# Minibinder design against a Psychrobacter YagK/YfjJ domain-containing protein

Target sequence: MREVTYNERILLGDRWLPIYTKGLNGKVYGCYVEPLRALERQMTAMVSHHANVLMIRVDVHVKECEGTFDNKLMTDFMHELRKGIKKAHGVKRIGYFWVREIETVKHQHYHLLIMVDADKVNTPKGIFIECEKISRRTYELAKPSLPPNPYVKVKRGDSETFDRMFFRASYLTKKRGKNRKGKYANNYGSSNIALNEKKHITPTSRTFISGIEYLKQVEAEAKKKKIA

Starting binder: MKKSKKLSKEERIEEIKDLIEILKEINEELKAIQKLKDRVVREHGGDSKEAKFLQFMLDDLISEREYYKKVLQEVIEEM

Predicted starting complex, target first:
């Protein structure tokens, strides 16, 4: 994860996508480019295979002082998770993206995005149960956590929902907290699902907007609905 | 991960300053996004797509704040 962008947009998948490199507070965060590419590729691949994709945020915690220089804990976690989800829900295609947060060796933490066919798994609960099972049987892991609003459903061709989810997830790729002071392993990982070129819908072209302008447009869109 | 050497008092103080500044930045962004969400909820209800999007943003910021609060607490306890 070497290249960092401070631009509020990135060219991926033949279109410009807004990214969260700058907050409403005026702070410039910077985002790693390689994780952004991986995130876009896997989100796009998943919606190319399924008309409706359930995208779930889970946080995976390493117990205090059990941190590692590599990502074997997360690699093994994902291997076991895919097996568990397949067995429990009959789902073979599982997209994922994760970033590692590690400010000190005592506090290692992973932000995980899991993507599955929403027609087969329509809520995060079953997926989170599988995460809990793996964590309970893994000495180094603490109990995983689920944000209060942990999921979104992204329909194929729904560029607006896709872009909102991508913008939100781009915050996870920010430079802060990602092994900046040490020689650790890569701070992200993803599935490698290939695009379904036959069913892929080219995203709707949009006028480029910056990340800050994107957040402000959310307010403007809400006002527009009120008037209409 | 290899456990790092114990930090000097001066290094711990500098790390504490950095962590406090990070938490301040996160809290400022949380305030700004919460204010935007409150306006959207007032105008269009909490079930709107816009309100839900802003809540997703808040959730990730809150998760990050809790992470850095934990790190700060540990650095202080080691002093």
């Amino acid at each position: 994860m070497r290249e960092v962008t401070y631009n509020e947009r990135i060219l991926l998948g033949d279109r410009w996508l807004p990214i969260y490199t700058k907050g409403l507070n005026g702070k410039v965060y910077g985002c790693y480019v390689e994780p952004l590419r991986a995130l876009e590729r896997q989100m796009t691949a998943m919606v190319s295979h399924h008309a409706n994709v359930l995208m779930i945020r889970v946080d995976v915690h390493v117990k205090e002082c059990e941190g590692t220089f590599d990502n074997k804990l997360m690699t093994d976690f994902m291997h076991e998770l895919r097996k568990g989800i397949k067995k429990a829900h009959g789902v073979k295609r599982i997209g994922y993206f994760w970033v590692r947060e590690i400010e000190t060796v005592k506090h290692q933490h992973y932000h995980l995005l899991i993507m599955v066919d929403a027609d087969k798994v329509n809520t995060p609960k079953g997926i989170f149960i599988e995460c809990e099972k793996i964590s309970r049987r893994t000495y180094e892991l603490a109990k995983p956590s689920l944000p209060p609003n942990p999921y979104v459903k992204v329909k194929r061709g729904d560029s607006e929902t896709f872009d909102r989810m991508f913008f939100r997830a781009s915050y996870l790729t920010k430079k802060r907290g990602k092994n900046r002071k040490g020689k650790y392993a890569n701070n992200y990982g993803s599935s490698n699902i290939a695009l379904n070129e036959k069913k892929h819908i080219t995203p709707t072209s949009r006028t480029f907007i910056s990340g800050i302008e994107y957040l402000k447009q959310v307010e403007a869109e809400a006002k527009k609905k009120k008037i209409a | 991960m290899k456990k790092s050497k114990k930090l000097s008092k001066e290094e711990r103080i500098e790390e504490i300053k950095d962590l406090i500044e990070i938490l301040k930045e996160i809290n400022e962004e949380l305030k700004a996004i919460q204010k935007l969400k409150d306006r959207v909820v007032r105008e269009h209800g909490g079930d709107s797509k816009e309100a839900k999007f802003l809540q997703f943003m808040l959730d990730d910021l809150i998760s990050e704040r809790e992470y850095y609060k934990k790190v700060l607490q540990e650095v202080i306890e080691e002093m």

All structures and binding outcomes here were computed, and none was tested by experiment.

## Helix 1 beside target Y20 and L24

Round 1 made the swaps I33E and E78P, and predicted affinity decreased. Binder E33 gained a hydrogen bond to target Y20, which isoleucine had only grazed, but P78 gave up a salt bridge to target K106. Either that loss or a charge placed beside hydrophobic target L24 may have hurt. The starting design remained the template, the best design so far.

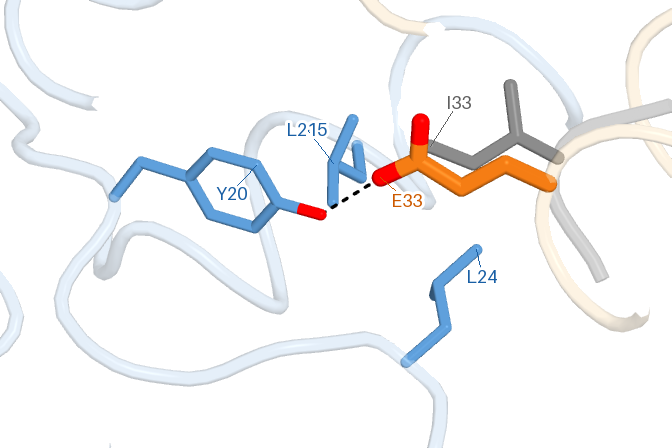
I33E near target Y20, L24 and L215, with the old side chain gray, the new one orange and target residues blue. In every panel, a dashed line is a polar contact in that particular model; some don't hold up in repeat predictions, and the text doesn't count them.

Round 2 combined E29H with D74 in place of glutamate (E74D) and ranked far better, becoming the template. Binder H29 kept the hydrogen bond to target Y20 and traded bonds to the L24 and N25 backbone for packing and a hydrogen bond with target Y29. A small polar ring plausibly suited these tyrosines. Binder D74 still bonded to target H107, and its share of the gain was not isolated.

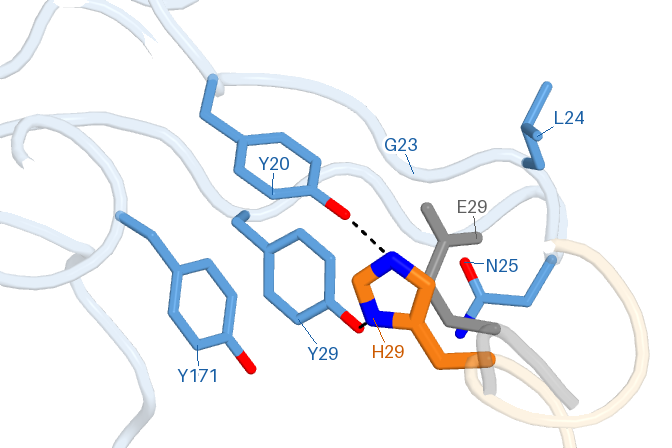
E29H among target Y20, L24, N25 and Y29.

With I33W in round 3, the modelled interaction got weaker, and the swap was dropped. Tryptophan bonded to target Y20 and lay against L24 and L215, yet binder I22 and E25 lost contacts with target R176 and N25, respectively. The bulky ring may have displaced the helix.

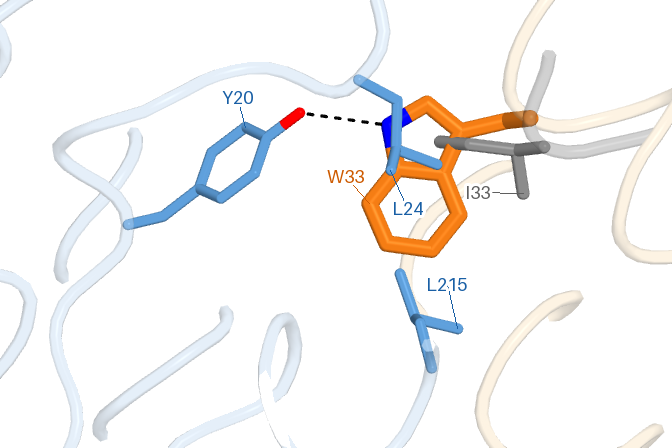
I33W beside target Y20, L24 and L215.

## Around target N149 and R168

Round 4 paired D18E with D59S; predicted affinity fell sharply, and neither was kept. Binder E18 lost the salt bridge that aspartate had made to target R180, while S59 bonded to the backbone of target P148 instead of to N149. Either aspartate could have been important.

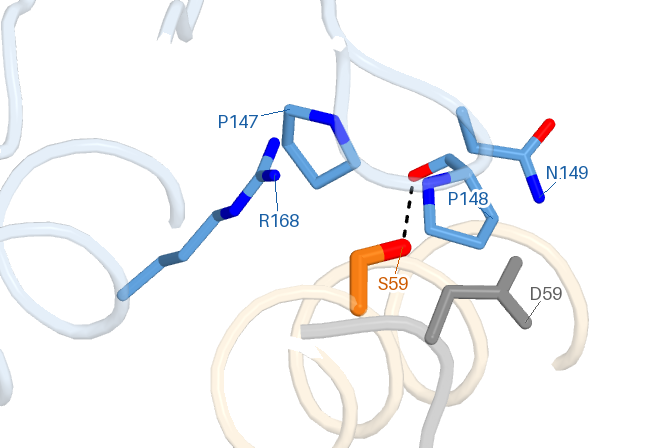
D59S near target P147, P148 and N149.

In round 5, A32K and D60A ranked far worse and were discarded. Alanine at binder position 60 touched target Y171 but could not replace the salt bridge to R168. Binder K32 also lost the close fit of alanine against target L24, so both a charge pair and snug packing were given up.

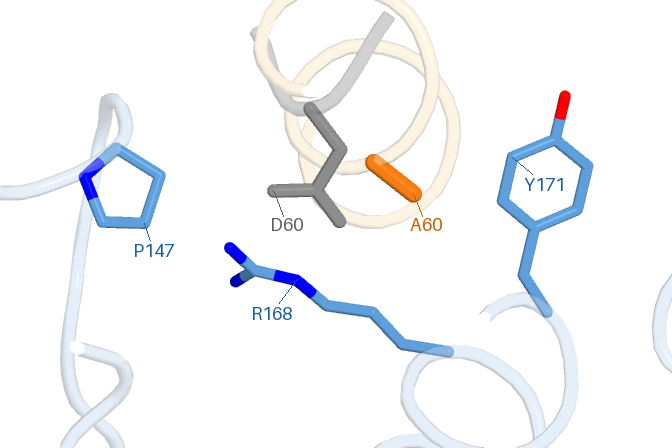
D60A near target P147, R168 and Y171.

Round 6 introduced E43D and F56Q, and predicted affinity increased, so both entered the template. Phenylalanine had only rested against target N149 and R168. Binder Q56 kept that contact and added hydrogen bonds to the backbone of target N149 and Y151, a natural role for an amide. It seemed the likelier contributor, since binder D43 sat near the like charge of target E219, but the swaps were not tested apart.

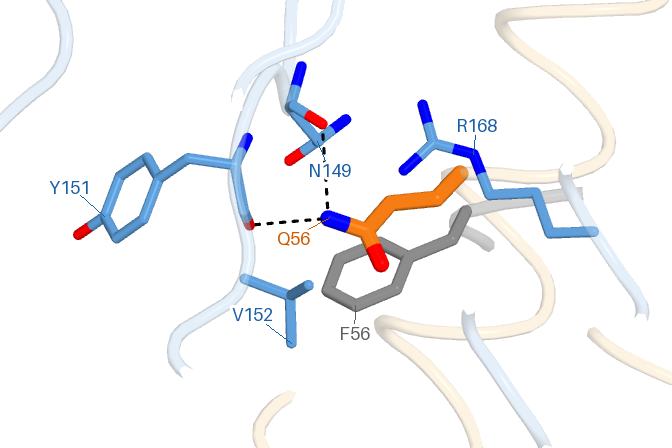
F56Q beside target N149, Y151 and R168.

## Along helix 1 and the start of helix 2

L36F and R39P, in round 7, ranked about the same as the template and were not adopted. Binder F36 extended the leucine's packing to target L24 and K216, while P39 lost the salt bridge to target E219. The gain and loss may have cancelled.

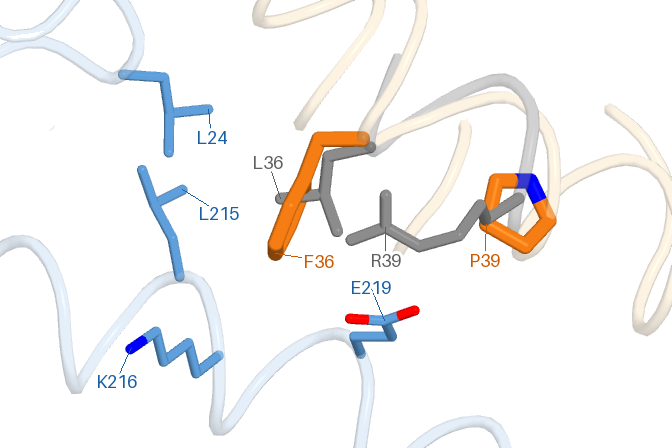
L36F and R39P near target L24, L215, K216 and E219.

Round 8 tried E25Q with K49Q, which weakened the modelled interaction and left the template in place. Neutral Q25 lost the binder's salt bridge from that position to target R176. This was the more plausible cause, as binder residue 49 only brushed target R164 before and after.

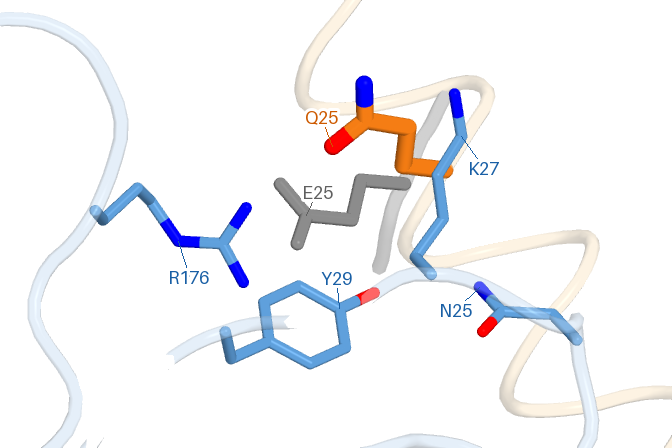
E25Q near target N25, K27, Y29 and R176.

After I26V and K49A in round 9, predicted affinity was essentially unchanged, and neither swap was retained. Binder positions 26 and 49 had marginal contact with target R176 and R164, respectively, so trimming them apparently removed little.

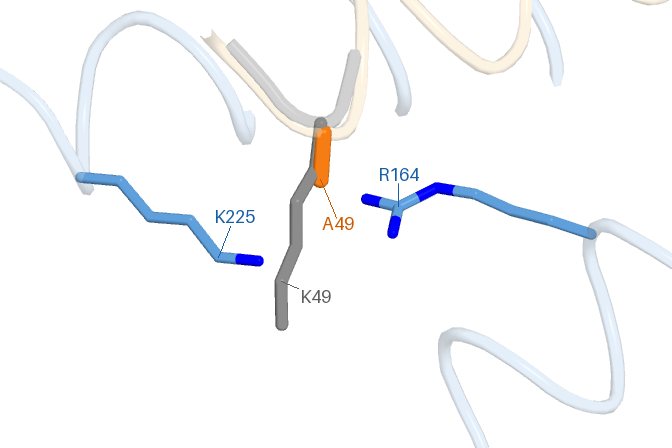
K49A near target R164 and K225.

Round 10 brought I26P and D43S, which ranked far worse and were set aside. Binder S43 had no lasting target contact, and P26 hardly reached target Y171. Elsewhere, binder I22, M57 and Y67 lost packing. Proline lacks the backbone hydrogen a helix needs and may have distorted this stretch, although the pair containing P39 had been tolerated.

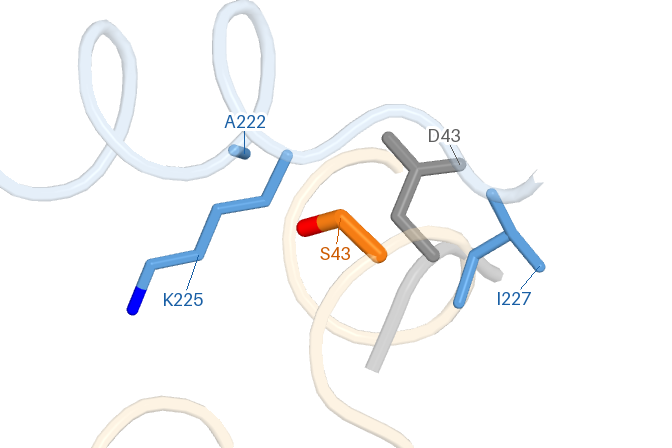
D43S near target A222, K225 and I227.

## The strands bearing target E101 and H111

Round 11 made the single swap Y67R, and the modelled interaction got stronger, giving a new template. Tyrosine had lain against target E101 and E103 and bonded to nearby backbone. Binder R67 formed salt bridges with both glutamates and a hydrogen bond to target H111, suggesting that this acidic patch preferred a positive charge to a ring.

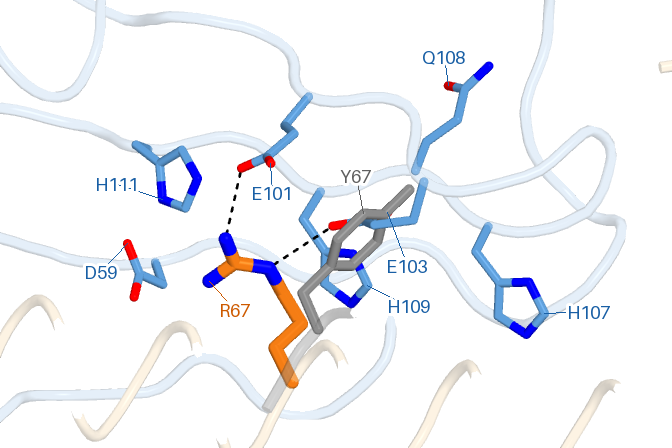
Y67R among target E101, E103, H109 and H111.

## The target's Y20 loop and C-terminal helix

In round 12, H29F and A32S caused a large decrease in predicted affinity and were rejected. Binder F29 packed broadly, including against target Y20, Y29 and Y171, but could not make histidine's hydrogen bond to target Y29. Binder E25 lost its bond to that tyrosine too, while S32 still touched target L24. Packing may have been a poor substitute for those bonds, though serine could also have contributed.

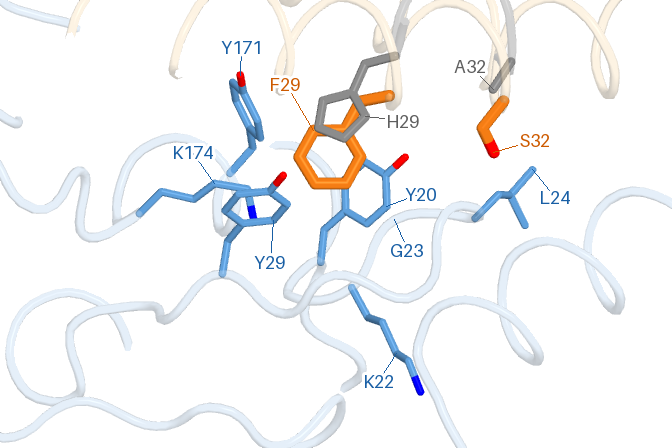
H29F and A32S near target Y20, L24, Y29 and Y171.

Round 13, with H44L and K49S, left the ranking about level, and the template stood. Binder L44 still packed against target A222 and K226 but lost histidine's bonds to the target backbone. A new hydrogen bond from binder S49 to target R164 and a salt bridge from binder D43 to target K226 may have compensated.

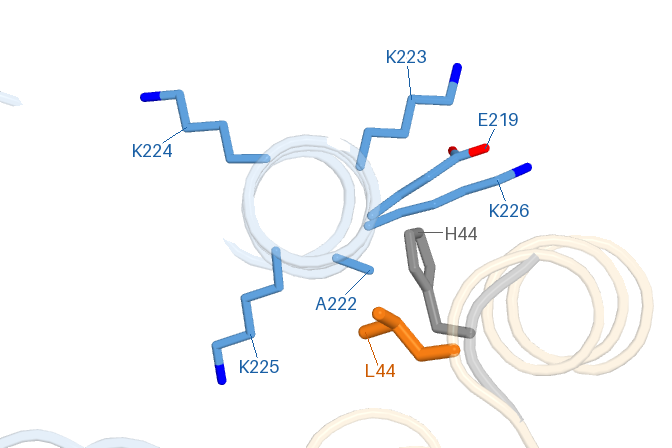
H44L beside target A222, K223, K225 and K226.

E28S alone, in round 14, made no appreciable difference to predicted affinity and was not carried forward. Both side chains merely skimmed target N25, consistent with a peripheral position.

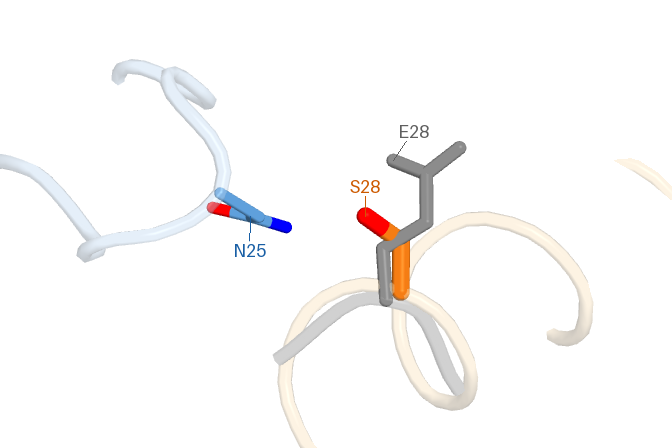
E28S beside target N25.

## Helix 2 across target N149 and E103

Round 15 combined K49R and D59Y, and the modelled interaction became much weaker, so the template was kept. Binder R49 gained a salt bridge to target E160 but approached the like charge of R164. Binder Y59 lay against target P147 and P148 without aspartate's hydrogen bonds to N149. This echoed round 4 and pointed to binder D59, though it was never changed alone.

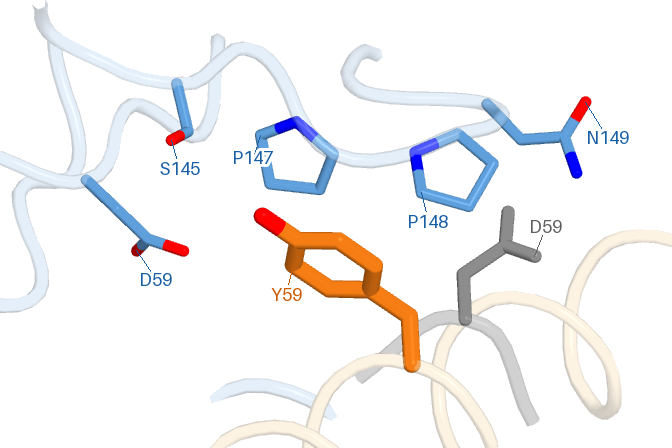
D59Y near target P147, P148 and N149.

Round 16 tested I22V with R67K, which ranked roughly level with the template and did not replace it. Binder V22 still touched target R176, and K67 reproduced arginine's salt bridges to target E101 and E103 and its bond to H111. Charge seemed to matter more here than the exact side chain.

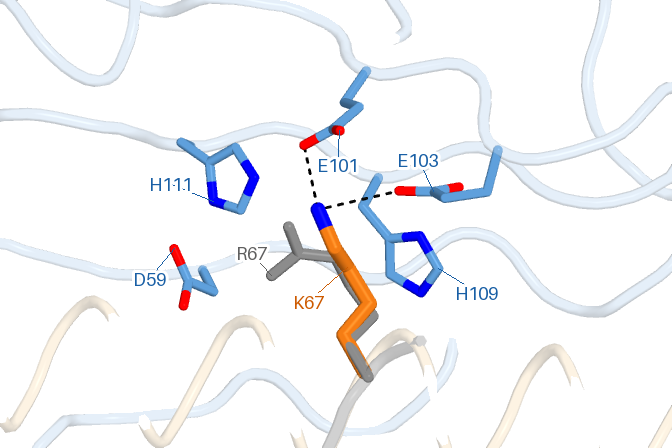
R67K among target E101, E103, H109 and H111.

## The whole interface

The best design was the template from round 11. It carried E29H, E43D, F56Q, Y67R and E74D, ranked far better than the start, and had a confidently predicted interface.

Final binder: MKKSKKLSKEERIEEIKDLIEILKEINEHLKAIQKLKDRVVRDHGGDSKEAKFLQQMLDDLISERERYKKVLQDVIEEM

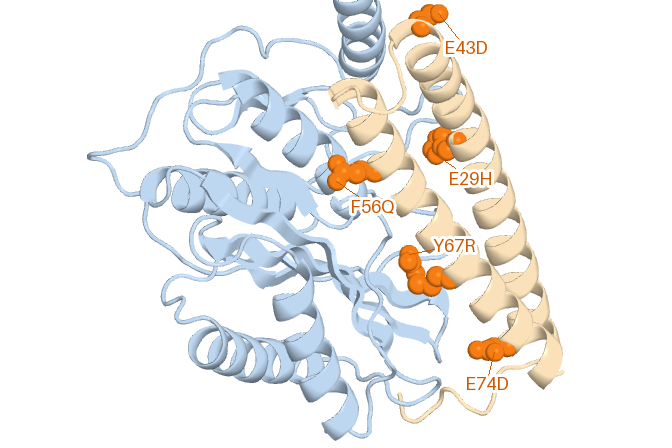
The final complex, with the target pale blue, the binder pale orange and side chains that differ from the start as orange spheres.

The predictions favored polar side chains matched to particular target groups. The clearest case was arginine or lysine at binder position 67, facing target E101 and E103. Paired swaps also supported a hydrogen-bonding histidine at binder 29 beside target Y29, an amide at 56 for the target backbone, and aspartate at 59 for target N149. With the same caveat, they favored acids at binder 18, 25 and 60, opposite target R180, R176 and R168, and a small alanine at 32 against target L24. Binder F53 and M57 covered the hydrophobic surface around target F167 but were never varied.

Binder position 28 tolerated change, as did 44 and 49 in some pairings. The predictions argued against tryptophan at 33, proline at 26, and trading the hydrogen bonds at 29 or 59 for aromatic packing, with only the tryptophan tested on its own.